A nanobody against a PqqD family chaperone

The starting design is a nanobody that meets its target, a PqqD family peptide modification chaperone from Actinomycetes, mainly through CDR3. Structures and binding outcomes alike come from computation, and none has been checked by experiment. Residues are numbered sequentially along each chain, not by an antibody scheme.

Target: MRVLPVPGLTPTVLADGQLELRSDLTGESLRCHPACTAIWIALRQHDGDCAAAAETLARAWETDIETVRSDLDAWVDLLRAAGFVRYWETAETRAPAAPAGPPVARRSGPARRRRPYVPPRP

Starting nanobody: QVQLVESGGGLVQPGGSLRLSCAASGFTYRITALGWYRQAPGKQRELVARFSSDGITDYADSVKGRFTISGDNAKNTVYLQMNSLKPEDTAVYYCNAELPVLRLDREPVDYWGQGTQVTVSS

Co-folded model of the target and the binder:
């Protein structure tokens, strides 16, 4: 399961390292401290894979994975509630061992450049 | 769905009054403060008035005695009564909600409304 920005979301990293996420549709925004910037960057680096992002952050912060994952999940929950991100199914989730047909590989490289699967709207 | 619903902006003559309101809804996290910030063209966003959940109010010096913030904590709503308005008060006024989302970070996440225009002109 992956976390992806909705259309019209504009992320900005501010000069002091804070992250601003703005909806072009509503004009509402979130602003948060550099920890949120790091979470956002890690999610983008891993194409929205929360588990992979949390592992990267736990190593970088030298902090237990459970605490990092809890903060990441809380941040993502706020972003979903605000309508800034959504979950969607990935090829890795959909085809774990080709039980009926060949697996669908949907990922390569850094975040959000391609869209092989479009999940239903929430 | 998380929302900040702002109302009450508009055009008013010098010496006039406006009342802004901001209602927060859909937040799963406790809101620790609601407040108003403003941004005039070419200037940085600045605090106008802030109402914390512990009952502390803060005002910018330029509005003390003219503006009054009040809140309804049961409804997550804040009001800004603006009296004796001056052309210098012309700005976009933003509602702000402070949320304690991350446990690893001591600073709250700030959720911002889309802003409402206040224009004081003869």

The first part of CDR3 lies against the target's helices, where the nanobody's Arg103 and Leu104 make backbone hydrogen bonds to the target's Asp71. Further along, the nanobody's Asp110 and Trp112 pair backbone to backbone with Arg31 and Ser29 of a target strand. The nanobody's N-terminus and CDR1 also make contact. Each variant is built on and compared with the reference, the best design so far, which is initially this one.

The first variant changes Leu99 to Ile and Tyr111 to His. Leu99 rests on the target's Leu78, while Tyr111 hydrogen-bonds to the target's Glu28 and lies against its Leu30 and Ala82. The pair is predicted to bind far more weakly, with no reliable placement on the target. A shorter ring may fail to reach Glu28, and a β-branched residue may fit poorly at 99, but the effects cannot be separated.

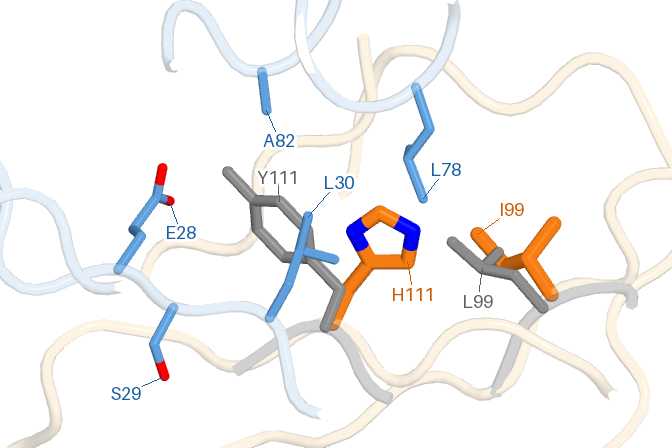
Tyr111 to His and Leu99 to Ile on the reference pose, with old side chains gray, new ones orange, and target residues including Glu28, Leu30 and Leu78 blue. In every panel, a dashed line is a polar contact in that particular model; a bond that most other predictions lack is treated as absent in the text.

Next come Tyr29 to Pro and Val101 to Ala. Both original residues touch the target's Ala74, and Tyr29 also hydrogen-bonds to its backbone and contacts the target's Leu78. Predicted binding is much weaker, and no dependable pose emerges. Proline could distort CDR1, or alanine could leave a gap over the helix.

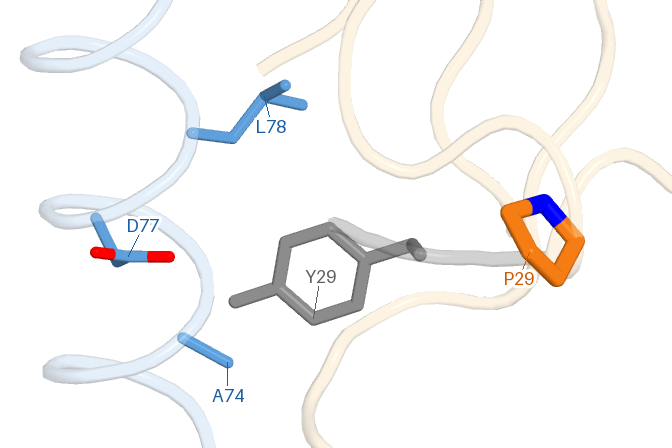
Tyr29 to Pro on the reference pose, near the target's Ala74, Asp77 and Leu78.

Tyr111 to Arg, made alone, replaces the ring that contacts the target's Glu28, Leu30 and Ala82. This variant is predicted to bind far more weakly and cannot be placed with confidence. Arginine could in principle pair with Glu28, so the site probably needs the ring's nonpolar surface as well as a hydrogen-bond donor.

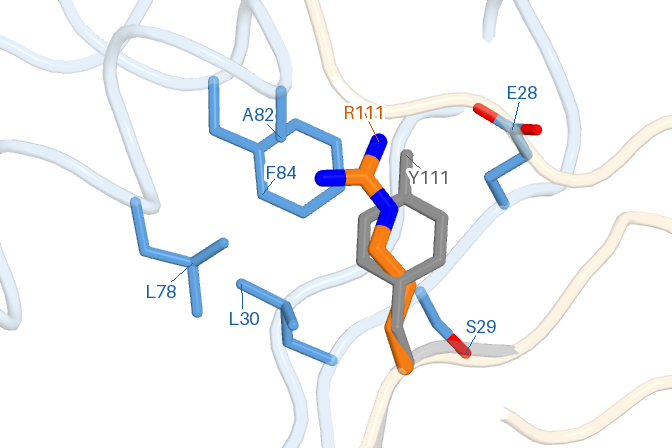
Tyr111 to Arg on the reference pose, among the target's Glu28, Leu30, Ala82 and Phe84.

Leu102 to Asn is combined with Val109 to Asp. Leu102 sits against the target's Ala35, Cys36, Ile39 and Asp71, and Val109 against its Cys32 and Trp75. The prediction is for much weaker binding, again without a trustworthy pose. Both substitutions put polar groups on a largely hydrophobic surface, where shedding their water would likely be costly.

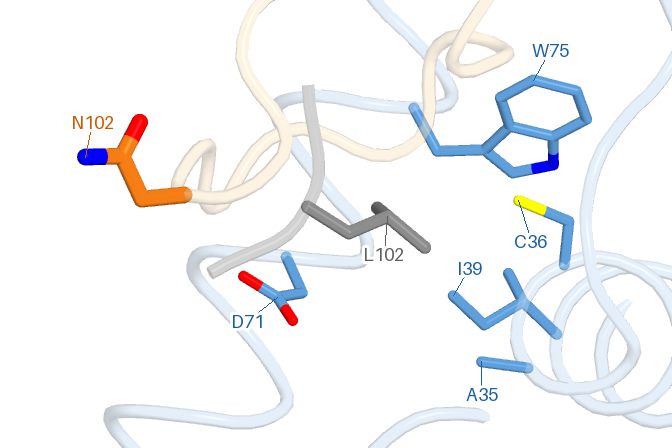
Leu102 to Asn on the reference pose, beside the target's Ala35, Cys36, Ile39 and Asp71.

Another variant pairs Tyr29 to Ser with Val109 to Ile, altering the contacts with the target's Ala74 and Leu78 and with its Cys32 and Trp75, respectively. It is predicted to bind more tightly and becomes the reference, so both substitutions carry forward. The pose shifts, and Ser29 has no consistent contact with the target. Ile109 keeps valine's partners and adds the target's Leu30, Cys36 and Leu78, while the nanobody's Trp112 also reaches Leu30. Fuller packing at 109 is a plausible cause, though neither substitution is tested alone. Tyr29's contacts are evidently dispensable here.

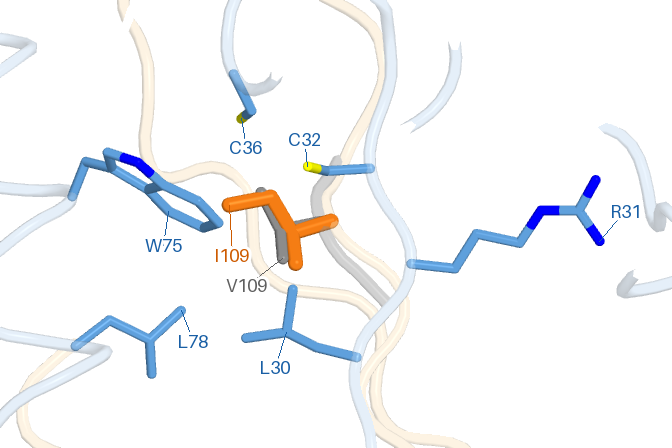
Val109 to Ile, with the old binder laid onto the new pose, among the target's Leu30, Cys32, Cys36, Trp75 and Leu78.

Arg106 to Phe and Asp110 to Asn follow. Arg106 has no persistent partner on the target, and Asp110 bonds through its backbone to the target's Arg31. Together they are predicted to bind more weakly. Phe106 finds no partner either, and Asn110 keeps the backbone bond, but the nanobody loses the hydrogen bond from Arg103 to the target's Ser70 and the contact of Trp112 with the target's Leu30. The effect may be indirect, through the loop's conformation.

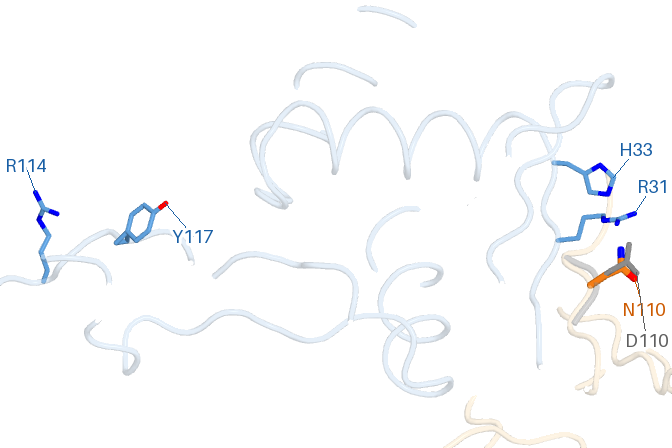
Asp110 to Asn, near the target's Arg31 and His33.

Arg106 to Glu reverses the charge of that same noncontacting residue. The variant is predicted to bind far more weakly. In a shifted pose, Glu106 touches the target's His33, while the nanobody's Glu107 loses that contact and its Arg103 loses the bond to the target's Ser70. Another acid between the nanobody's Asp105 and Glu107 may unsettle the loop, but the contacts alone do not account for so large a drop.

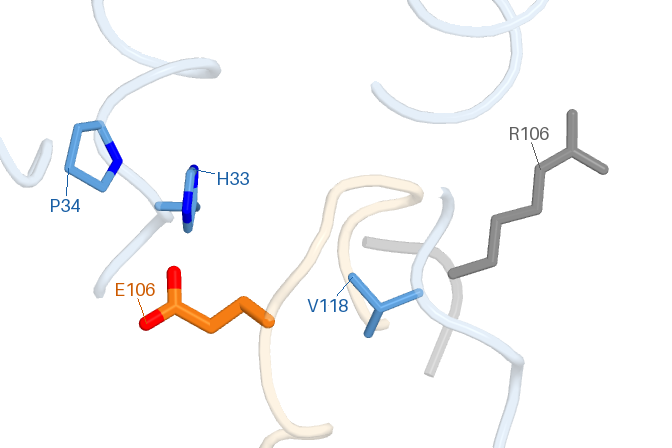
Arg106 to Glu, with the old binder laid onto the new pose, near the target's His33 and Pro34.

Ile109 to Phe enlarges the side chain lodged among the target's Leu30, Cys32, Cys36, Trp75 and Leu78. Much weaker binding is predicted. The pose moves, and the ring gains the target's His33 but loses Leu30. The nanobody's Trp112 also leaves Leu30, and its Leu102 leaves the target's Ala35. The pocket seems to suit a branched aliphatic group, with an aromatic ring too bulky to settle in.

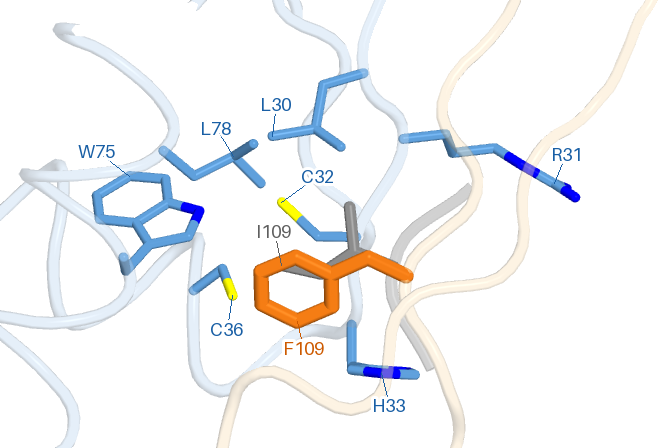
Ile109 to Phe, among the target's Leu30, Cys32, His33, Cys36, Trp75 and Leu78.

Asp105 to Thr alters a residue that touches the target's Ala35. This variant is predicted to bind more tightly and takes over as the reference. The pose adjusts so that Thr105 lies against the target's His33, which the nanobody's Glu107 gives up. The nanobody's Leu102 trades the target's Ala35 for Trp75, and its Arg45 is no longer close to the like-charged Arg22 of the target. That separation also occurs with Glu106, so it is hardly a sufficient explanation. A small neutral residue may simply let the loop seat better.

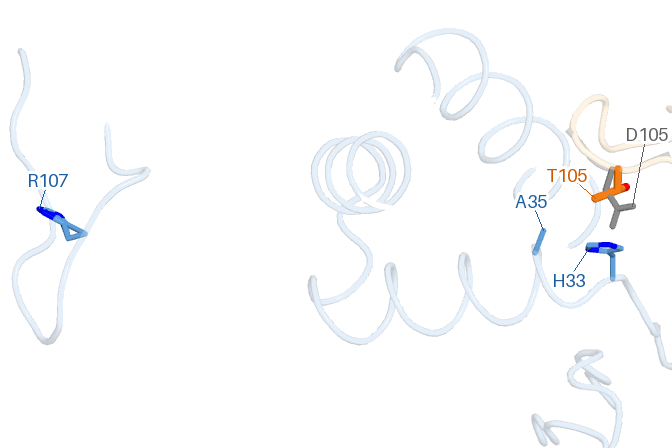
Asp105 to Thr, beside the target's His33 and Ala35.

Leu99 to His and Asp110 to Tyr change the residues that meet the target's Leu78 and the backbone of its Arg31. The combination is predicted to bind far more weakly. Both contacts survive, and the nanobody's Tyr111 even gains the target's Leu30, so the contacts offer little explanation. A polar ring against Leu78 or the loss of an acid near Arg31 could contribute.

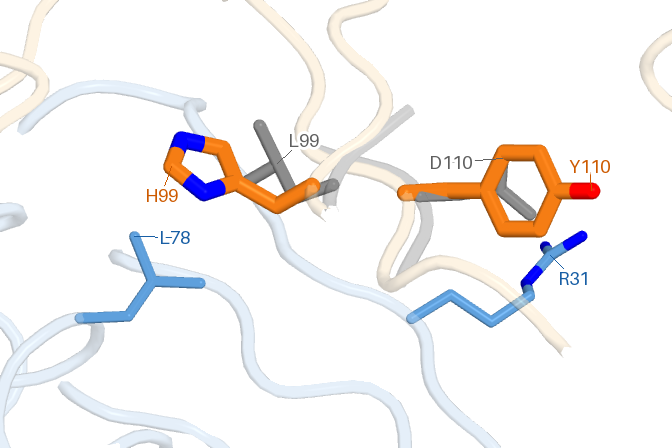
Asp110 to Tyr and Leu99 to His, with the target's Arg31 and Leu78.

Arg103 to Lys replaces a residue that now hydrogen-bonds to the target's Ser70 and forms both a salt bridge and a backbone hydrogen bond with its Asp71. Predicted binding is essentially unchanged, and the reference stands. Lysine keeps only the backbone bond, which suggests that arginine's specific side-chain bonds are not essential, at least while the positive charge remains.

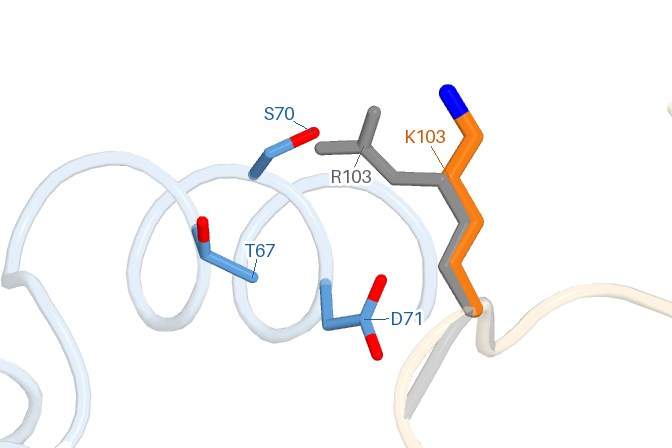
Arg103 to Lys, beside the target's Thr67, Ser70 and Asp71.

Arg103 to Lys then appears with Val101 to Ile, changing the residue at the target's Ser70 and Asp71 along with the one on its Ala74. The variant is predicted to bind about as tightly as the reference and is not kept. Lys103 behaves as before. Ile101 additionally reaches the target's Leu78 and the nanobody's Tyr111 gains the target's Leu30, but Leu102 loses the target's Trp75. Position 101 apparently accommodates the extra carbon without net benefit.

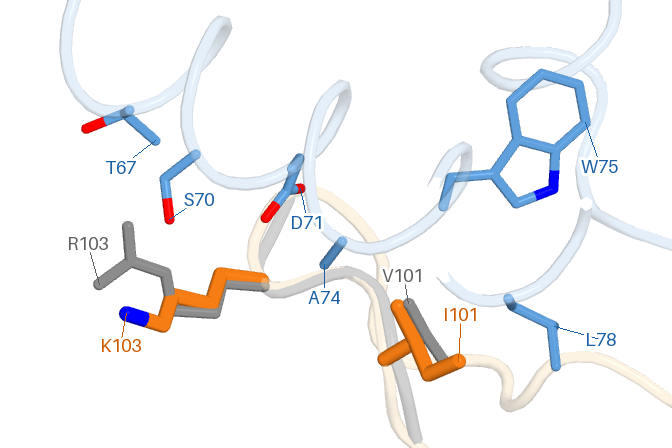
Val101 to Ile and Arg103 to Lys, along the target's Ser70, Asp71, Ala74 and Leu78.

Arg103 to Tyr puts a neutral ring in place of the side chain bonded to the target's Ser70 and Asp71. This one is predicted to bind more weakly. Tyr103 retains the backbone bond and leans on the target's Thr67, but the pose shifts and the nanobody's Leu102 loses the target's Cys36. Since lysine is tolerated, a flexible, positive side chain probably suits the neighborhood of Asp71 better.

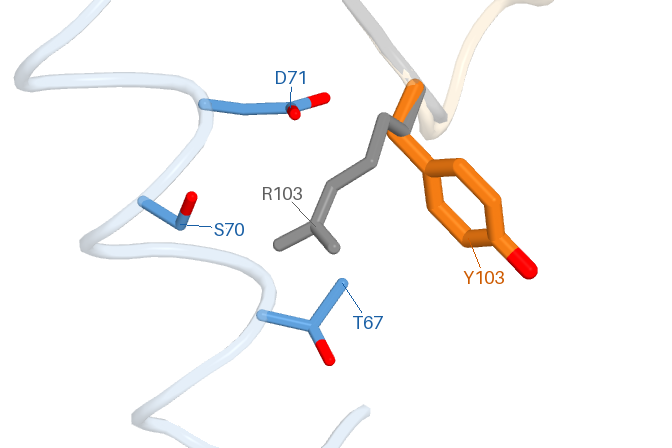
Arg103 to Tyr, near the target's Thr67, Ser70 and Asp71.

Leu99 to Phe, at the contact with the target's Leu78, is joined by Arg103 to Gln, at its Ser70 and Asp71. Binding is predicted to be much weaker. Phe99 stays on Leu78, and Gln103 keeps the backbone bond while touching the target's Thr67 and Asp71. The nanobody's Phe27 gains contacts with that helix, but its Gln1, Val101 and Leu102 lose interactions with the target's Ala82, Ala74 and Cys36, respectively. Crowding at 99, the lost charge at 103, or both may be responsible.

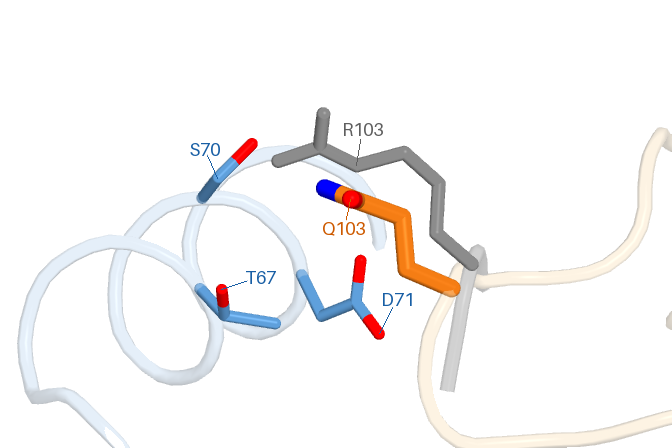
Arg103 to Gln, beside the target's Thr67, Ser70 and Asp71.

Leu104 to Lys is combined with Tyr111 to Ile. Leu104 nestles among the target's Trp61, Thr67, Val68 and Asp71, while Tyr111 hydrogen-bonds to the target's Glu28 and now touches its Ala82 and Phe84. The variant is predicted to bind far more weakly and has no credible pose. Lysine brings a charge to a mostly nonpolar site, and isoleucine offers neither ring nor hydroxyl; either might be enough.

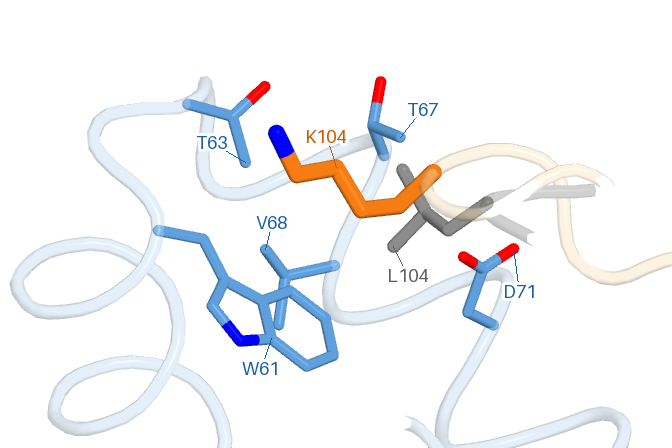
Leu104 to Lys on the reference pose, among the target's Trp61, Thr67, Val68 and Asp71.

The best design overall carries Tyr29 to Ser, Asp105 to Thr and Val109 to Ile. It is predicted to bind far more tightly than the start, with a confidently modelled interface.

Final nanobody: QVQLVESGGGLVQPGGSLRLSCAASGFTSRITALGWYRQAPGKQRELVARFSSDGITDYADSVKGRFTISGDNAKNTVYLQMNSLKPEDTAVYYCNAELPVLRLTREPIDYWGQGTQVTVSS

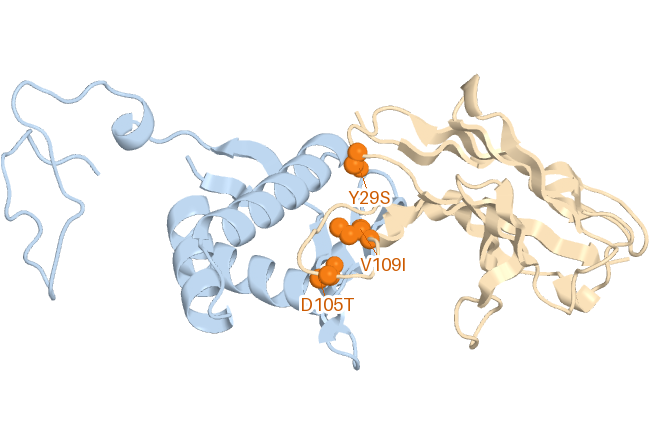
The final complex, with the target pale blue, the nanobody pale orange, and side chains that differ from the start as orange spheres.

For this target, the predictions favor a CDR3 that pairs with the strand at the target's Ser29 and Arg31 and lays aliphatic side chains against the neighboring helices. On the nanobody, they favor isoleucine over phenylalanine at 109, facing the target's Leu30, Cys32 and Leu78, and tyrosine at 111, combining ring packing with a hydrogen bond to the target's Glu28. Arginine or lysine suits 103, threonine does better than aspartate at 105, valine or isoleucine serves at 101, and 29 can be as small as serine. The leucines at 99, 102 and 104 and the aspartate at 110 look worth keeping, although they are only ever changed alongside another residue. The predictions argue against polar or charged groups at the hydrophobic contacts, aromatic bulk at 103 or 109, and an acid at 106, even though the arginine there makes no lasting contact with the target.